# Shaping a minibinder against a Paenibacillus MPN-domain protein

The starting design is a helical minibinder of 72 residues. It rests its first and third helices against a JAB1/MPN/MOV34 metalloenzyme domain-containing protein from Paenibacillus.

Target sequence: MTELHVHDEEIWLDAACAHGLAEQLFLHRPYEACGVLRGNAAAGGMRIETLIPIRNVAPDPLHRFVLDPQAWVQQCLNPLGLLGIFHTHPHTVPAPSEEDLRQLPLFGDLLRIYLISSPDQSGSSILTQAYFIERSAAGDFHLRPARLRMA

Starting binder: MDYEKILDEIEEEFDKLGGGAQPRKVYRKILEMEGPTDEEMQRVIIELLKEVVKEKRERRRRRRRDDDEEEE

Structure prediction before any mutation:
């Protein structure tokens, strides 16, 4: 095993935010829910402390999300503490769809973290996958799986 | 969609940061556009947002350097 760089950060999720993700998933299904994640970046990791839901205004909310643009811009205008976005997959695994990947350029220069939540196998709780948003050498954005820890 | 309101908010924030001419050039291009698509407006908004975020992050770095220097 190669030694990890000091810049390989873990993502810590406060319990209130994990509950918030579950609430968003189960209250809005079958539609995707979405919003932003705020917190702190420190040595050794990033900590998600606040989950802020934003209305999904996609024309097809069963299969996509579009953050309400006014709410999204207002969050970006306060960039300190703005870490990432989340959205939910009520019926599929918490992995990015092709459409999720196509939308990455909207977020990639502004945000570091991308969370996707789905129902777990029981259907009564959630399964969340975390990703870092990264730009390749060619300039395209992609999602790199990240270690998600409960704080 | 009320893009004019969104652009006004971004310009006001940029002016508070002592912004230069580059964001105003982009803002003027938006004002000269006739019938821009939502995609075109989103791209311009993202470019302006990048400049605001860059400046806010740079201001934070300057404040940290000033705090590390013994001034008071």
């Amino acid at each position: 095993m190669t030694e990890l760089h000091v810049h390989d950060e873990e993502i810590w999720l406060d319990a209130a935010c994990a509950h918030g993700l579950a609430e968003q998933l189960f209250l809005h299904r079958p539609y995707e829910a979405c919003g932003v994640l705020r917190g702190n970046a420190a040595a050794g990791g990033m900590r998600i402390e606040t989950l802020i839901p934003i209305r999904n205004v996609a024309p097809d909310p069963l299969h996509r999300f579009v953050l309400d643009p006014q709410a999204w811009v207002q969050q970006c205008l306060n960039p300190l503490g703005l870490l990432g976005i989340f959205h939910t997959h009520p019926h599929t695994v918490p992995a990015p769809s092709e459409e999720d990947l196509r939308q990455l350029p909207l977020f990639g220069d502004l945000l570091r973290i991308y969370l996707i939540s789905s129902p777990d196998q029981s259907g009564s709780s959630i399964l969340t996958q975390a990703y870092f948003i990264e730009r390749s050498a060619a300039g395209d954005f992609h999602l790199r799986p990240a270690r998600l820890r409960m704080a | 969609m009320d893009y004019e309101k969104i652009l006004d908010e971004i310009e006001e924030e940029f002016d508070k940061l002592g912004g230069g001419a580059q964001p105003r050039k982009v803002y003027r291009k938006i004002l000269e556009m006739e019938g821009p698509t939502d995609e075109e407006m989103q791209r311009v908004i993202i470019e302006l947002l990048k400049e605001v975020v860059k400046e806010k992050r740079e201001r934070r770095r300057r404040r940290r350097r000033d705090d590390d220097e013994e001034e008071e």

On the binder's first helix, Ile6, Ile10 and Glu13 lie along a helical stretch of the target bearing Gln70, Val73 and Leu77. On the third, Ile46 meets target Leu106, while Leu49, Val52, Val53 and Lys56 cover a greasy patch formed by target Val73, Cys76, Leu77, Pro79 and Leu110. Binder Lys50 makes a salt bridge with target Asp109, Arg57 hydrogen-bonds to the backbone of target Leu110, and Arg60 reaches target Leu80.

All structures and shifts in binding described here come from computation, and none has been measured. Each variant changes the binder and is compared with the template, the best design up to that point.

## 1. Ile10Val + Glu13Ser + Lys50Asp + Arg57Lys

In your view, is Ile10Val + Glu13Ser + Lys50Asp + Arg57Lys a gain or a loss for binding?

Prediction: Seemingly a loss. The variant cannot be placed reliably, so its contacts are unknown. Val10 and Ser13 shorten side chains that touched target Val73 and Leu77, and Asp50 puts a negative charge where lysine paired with target Asp109. Repulsion is plausible, but no single change can be blamed.

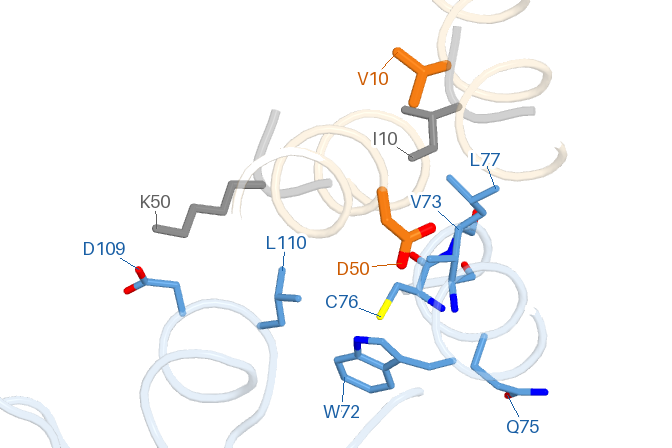
Lys50Asp and Ile10Val, laid onto the template's pose near target Val73 and Asp109, with old side chains gray, new ones orange and target residues blue. Here and below, any dashes link polar atoms that lie close in one sampled model; some don't hold up in repeat predictions, and the text doesn't count them.

## 2. Ile46Ala

Is Ile46Ala favourable or unfavourable for binding?

Prediction: Strongly favourable. Alanine keeps the contact that isoleucine had with target Leu106. Elsewhere, binder Glu39 gains a salt bridge with target Arg102, and Leu49 reaches target Leu110. The smaller side chain, which also suits a helix well, probably lets the third helix settle more snugly. This variant becomes the template.

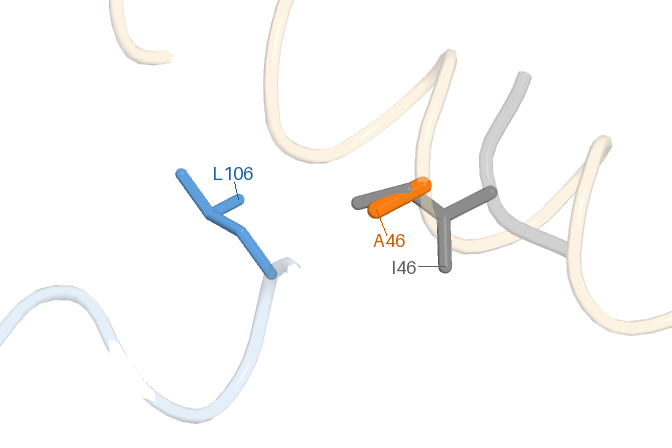
Ile46Ala beside target Leu106.

## 3. Val53Leu

Following Val53Leu, how does the binder compare with the template?

Prediction: It binds worse. Valine on the third helix touches target Cys76, Pro79 and Leu110, whereas leucine misses Cys76. Binder Lys50 picks up target Leu110, but Arg60 loses target Leu80. Both side chains are hydrophobic, so the compact shape of valine probably makes the difference, and it stays.

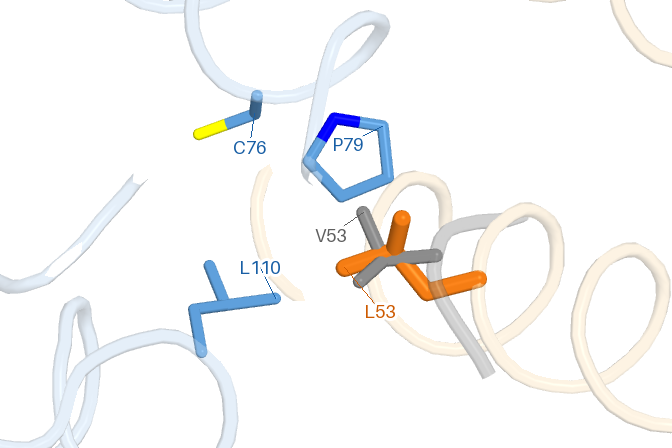
Val53Leu with target Cys76, Pro79 and Leu110.

## 4. Glu13Ile + Leu49Phe

How would Glu13Ile + Leu49Phe alter the binder's engagement with the target?

Prediction: It weakens engagement greatly, and no dependable binding position emerges. In the template, Glu13 lies against target Leu77, and Leu49 nestles among target Trp72, Val73, Cys76, Leu77 and Leu110. A rigid ring may crowd that central site, though Ile13 could contribute too.

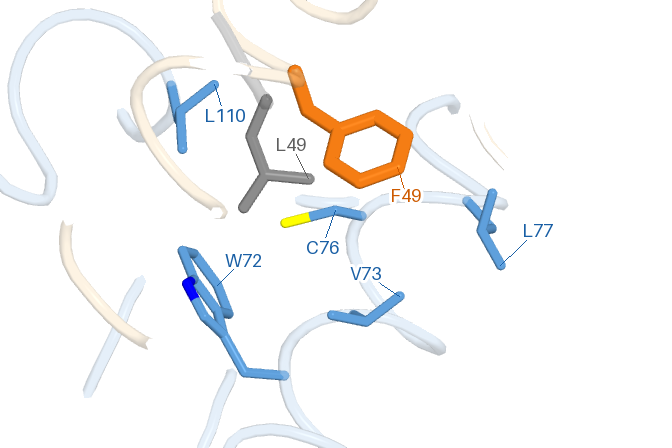
Leu49Phe among target Trp72, Val73, Cys76, Leu77 and Leu110.

## 5. Leu17Arg

What consequence does Leu17Arg have for binding?

Prediction: Binding becomes weaker. Neither leucine nor arginine at this first-helix position touches the target steadily, so the contacts do not explain the result. Leucine may help hold the binder's own helices together.

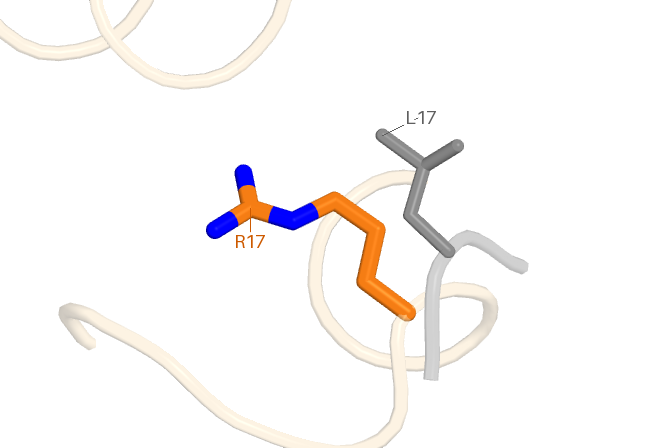
Leu17Arg, with no target residue close enough to be drawn.

## 6. Ile6Leu + Glu9Tyr + Arg43Met + Val52Tyr

Would you call Ile6Leu + Glu9Tyr + Arg43Met + Val52Tyr a gain or a loss?

Prediction: Seemingly a gain. On the first helix, Leu6 keeps target Pro69 and Val73 while releasing Gln70, and Tyr9 lies against target Val73, Gln74 and Leu77, which glutamate only grazed. On the third, Met43 settles onto target Pro105 and Leu106, where arginine merely brushed Leu106. Tyr52 retains valine's contact with target Leu77.

Replacing charged groups with side chains that cover nonpolar surface probably helps, but the credit belongs to the set. All four changes enter the template.

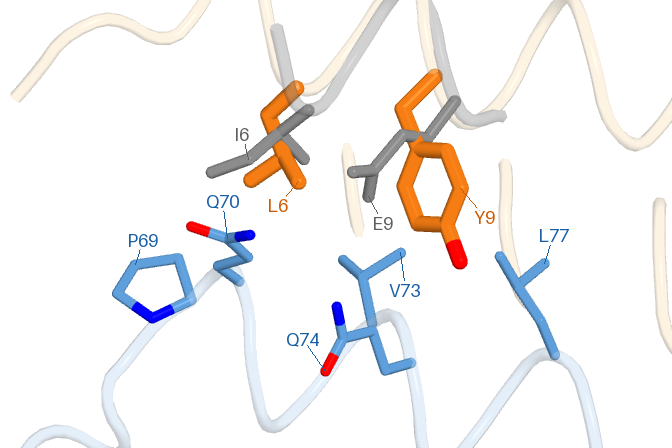
Ile6Leu and Glu9Tyr along target Pro69, Gln70, Val73, Gln74 and Leu77.

## 7. Glu13Gln

Is Glu13Gln favourable or unfavourable?

Prediction: Neither; it looks neutral. Glutamine rests on target Leu77 just as glutamate does, suggesting that the charge matters little here. Binder Tyr3 gains target Pro69 and Leu6 gains target Gln70, without a clear benefit. The template keeps Glu13.

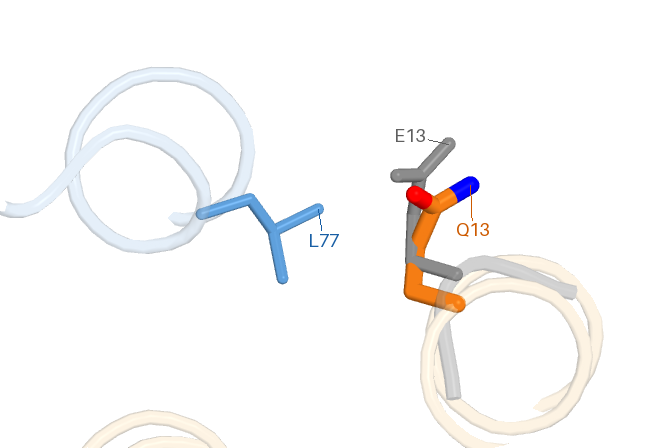
Glu13Gln beside target Leu77.

## 8. Leu6Ile + Tyr9Glu + Glu13Leu + Lys50Val

After Leu6Ile + Tyr9Glu + Glu13Leu + Lys50Val, how does binding compare with the template's?

Prediction: It is far worse, and the binder's placement becomes uncertain. Positions 6 and 9 revert to their starting residues, giving up the ring that covered target Val73, Gln74 and Leu77. Leu13 alters another neighbour of target Leu77, and Val50 cannot form lysine's salt bridge with target Asp109. These effects cannot be separated.

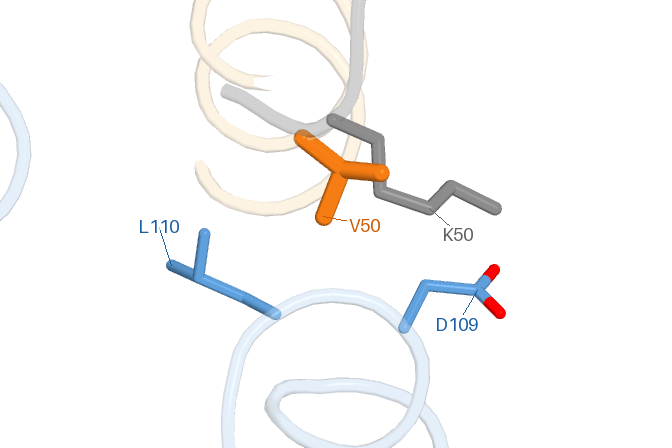
Lys50Val near target Asp109 and Leu110.

## 9. Leu6Lys + Tyr9Arg + Glu13Gly + Arg60Tyr

How would Leu6Lys + Tyr9Arg + Glu13Gly + Arg60Tyr affect engagement?

Prediction: It weakens engagement sharply, leaving no trustworthy model of the complex. Lys6 and Arg9 bring charges to positions that faced target Pro69, Val73 and Leu77. Gly13 removes a side chain and may loosen the helix, while Tyr60 replaces the arginine touching target Leu80. Any of these could contribute.

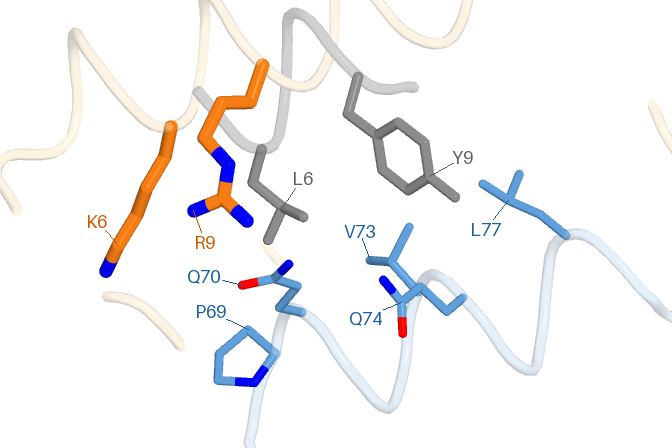
Tyr9Arg and Leu6Lys, laid onto the template's pose near target Pro69, Val73, Gln74 and Leu77.

## 10. Tyr52His

What does Tyr52His do to binding?

Prediction: Binding becomes much weaker, and the variant has no reliable position on the target. Tyrosine lies against target Leu77. Histidine is also aromatic, but it is smaller and more polar, and probably a poor partner for that leucine.

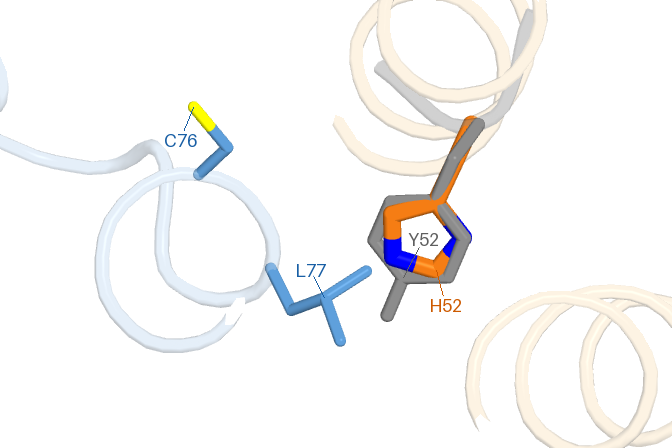
Tyr52His near target Cys76 and Leu77.

## 11. Leu17Arg + Glu58Arg

Do you expect a gain or a loss from Leu17Arg + Glu58Arg?

Prediction: Seemingly a loss. Neither position holds a steady target contact before or after, and binder Leu6 gaining target Gln70 does not account for the decline. Leu17Arg was unfavourable alone on an earlier template, so it may be responsible here too. The effect of Arg58 remains unknown.

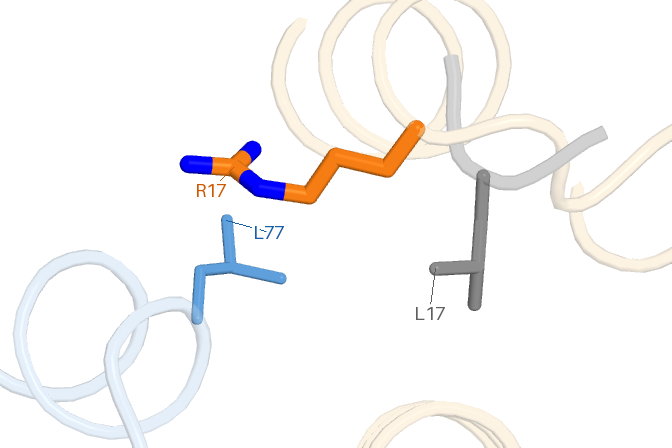
Leu17Arg, with target Leu77 drawn.

## 12. Leu6Phe

Does Leu6Phe favour or disfavour binding?

Prediction: It is strongly unfavourable. Leucine touches target Pro69 and Val73, whereas phenylalanine trades Val73 for Gln70. Binder Met43 loses target Leu106 and Leu49 loses target Trp72, although Lys50 gains a hydrogen bond to the backbone of target Gly108. The bulky ring appears to shift the binder away from useful hydrophobic contacts.

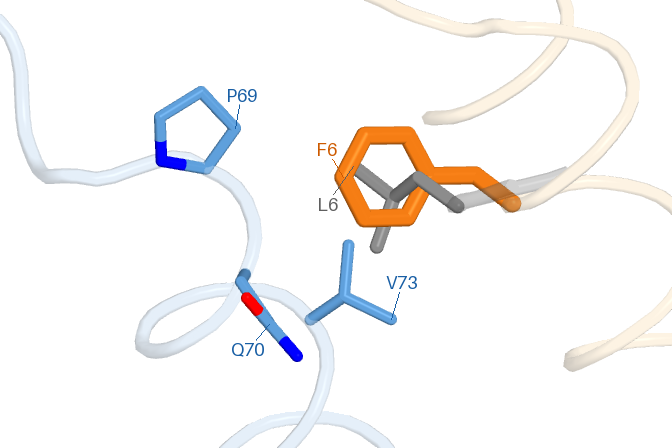
Leu6Phe with target Pro69, Gln70 and Val73.

## 13. Gln42Met + Lys56Arg

With Gln42Met + Lys56Arg, how does the binder compare with the template?

Prediction: It binds better. Both changes lie on the third helix. Glutamine only skimmed target Val66 and Leu106, while Met42 rests on target Pro69. Arg56 preserves lysine's hydrogen bond to the backbone of target Leu77 and its contact with Pro79. Binder Tyr9 loses target Val73.

The new nonpolar contact is a plausible source of the gain, but neither change is tested alone. Both join the template.

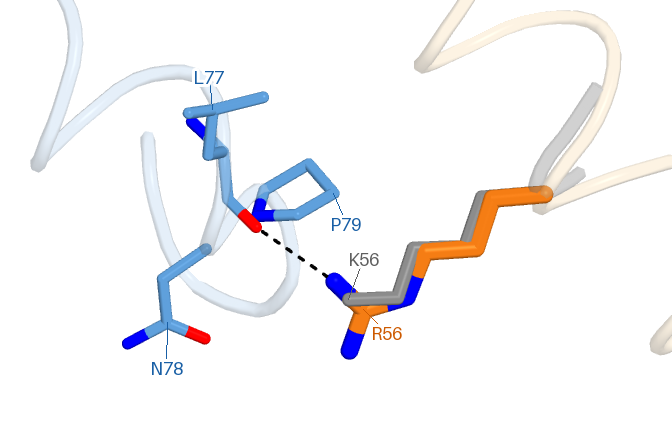
Lys56Arg beside target Leu77, Asn78 and Pro79.

## 14. Tyr52Leu

How would Tyr52Leu change engagement with the target?

Prediction: It weakens engagement. Leucine makes only glancing contact with target Leu77, where tyrosine sits firmly, and binder Val53 and Arg56 both lose target Pro79. Together with the histidine result, this suggests that neither a ring nor greasiness alone can stand in for tyrosine's broad surface.

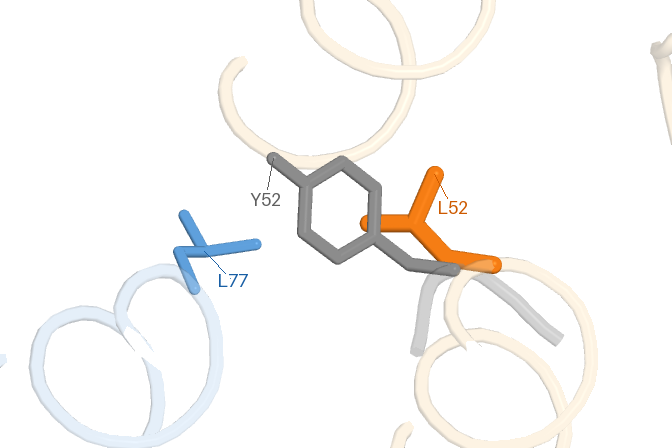
Tyr52Leu beside target Leu77.

## 15. Asp38Val + Leu49Phe

What consequence does Asp38Val + Leu49Phe have for binding?

Prediction: Binding becomes far weaker. Position 38 has no steady target contact either way, and Phe49 touches the same target residues as leucine: Val73, Cys76, Leu77 and Leu110. Around it, binder Leu6 loses target Val73 and Lys50 loses target Leu110. Tyr9 regains target Val73, and Tyr52 adds target Pro79 and a hydrogen bond to the Leu77 backbone.

This rearrangement may reflect crowding by the ring, though Val38 could also affect the binder's fold.

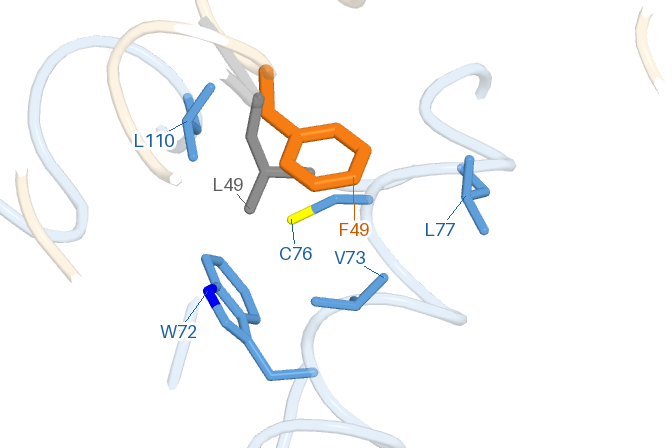
Leu49Phe surrounded by target Trp72, Val73, Cys76, Leu77 and Leu110.

## 16. Ile10Leu + Ile45Val + Leu49Phe + Lys50Met

Would you judge Ile10Leu + Ile45Val + Leu49Phe + Lys50Met a gain or a loss?

Prediction: Seemingly a large loss, with no convincing placement of the binder. Ile10 touched target Val73, and Ile45 grazed it. Besides altering both, the variant enlarges the central Leu49 and removes the charge that paired with target Asp109. The last two changes are the likelier causes, but neither is isolated.

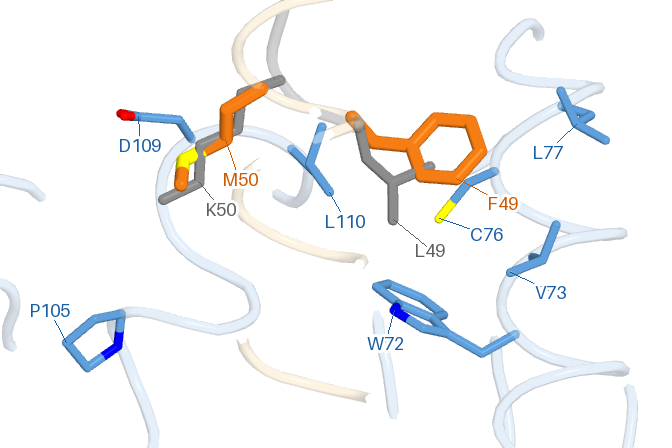
Leu49Phe and Lys50Met near target Val73, Cys76, Leu77, Asp109 and Leu110.

## 17. Leu49Phe + Val53Leu

Is Leu49Phe + Val53Leu favourable or unfavourable for binding?

Prediction: Strongly unfavourable. Phe49 retains leucine's partners, and Leu53 adds target Leu110 to valine's contact with Pro79. Binder Tyr3 gains target Pro69 and Met42 gains target Leu106, but Tyr9 loses target Gln74 and Lys50 loses target Leu110. Val53Leu alone was already unfavourable, and enlarging both neighbours probably overfills this patch despite the added contacts.

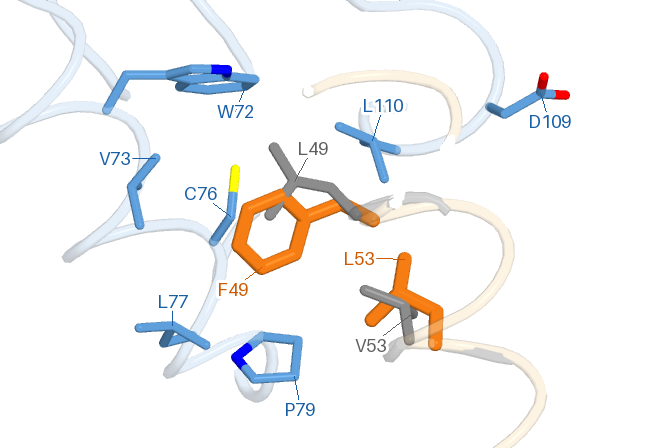
Leu49Phe and Val53Leu against target Val73, Cys76, Leu77, Pro79 and Leu110.

## The resulting design

The best design overall is variant 13, which carries Ile6Leu + Glu9Tyr + Gln42Met + Arg43Met + Ile46Ala + Val52Tyr + Lys56Arg. It is predicted to bind far better than the starting design, and its interface is modelled with confidence.

Final binder: MDYEKLLDYIEEEFDKLGGGAQPRKVYRKILEMEGPTDEEMMMVIAELLKEYVKERRERRRRRRRDDDEEEE

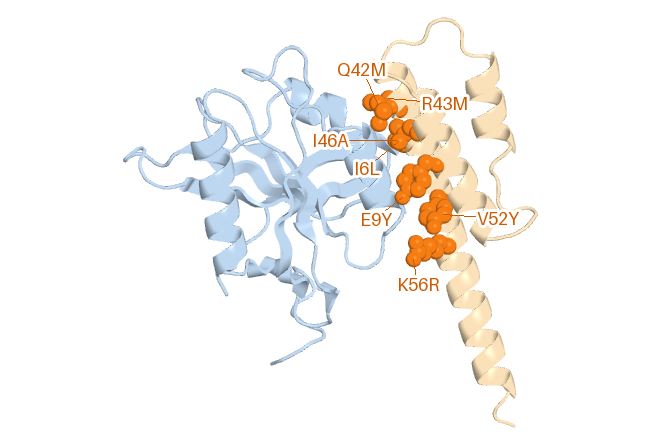
The whole final complex, with the target pale blue, the binder pale orange and the side chains that differ from the start as orange spheres.

## What this target wants from a binder

The predictions favour hydrophobic side chains of closely matched size. At the centre, binder Leu49 covers target Val73, Cys76, Leu77 and Leu110, flanked by a small Ala46 against target Leu106 and a compact Val53 against target Pro79. Leu6 and Ile10 hold the first helix against target Val73.

Larger side chains seem welcome around this core: Tyr9 and Tyr52 on target Leu77, Met42 on target Pro69, and Met43 on target Pro105 and Leu106. All arrived in combinations, and only Tyr52 is also supported by single changes. Position 13 accepts glutamate or glutamine.

The favoured design also pairs binder Glu39 with target Arg102 and Lys50 with target Asp109, while Arg56 hydrogen-bonds to the backbone of target Leu77.

The predictions argue against phenylalanine at 6, isoleucine at 46, leucine at 53, histidine or leucine at 52, and arginine at 17, even though that position makes no steady target contact. Phenylalanine at 49 and replacing Lys50 also look best avoided: every variant with either change is predicted to bind worse, although each carries other changes too.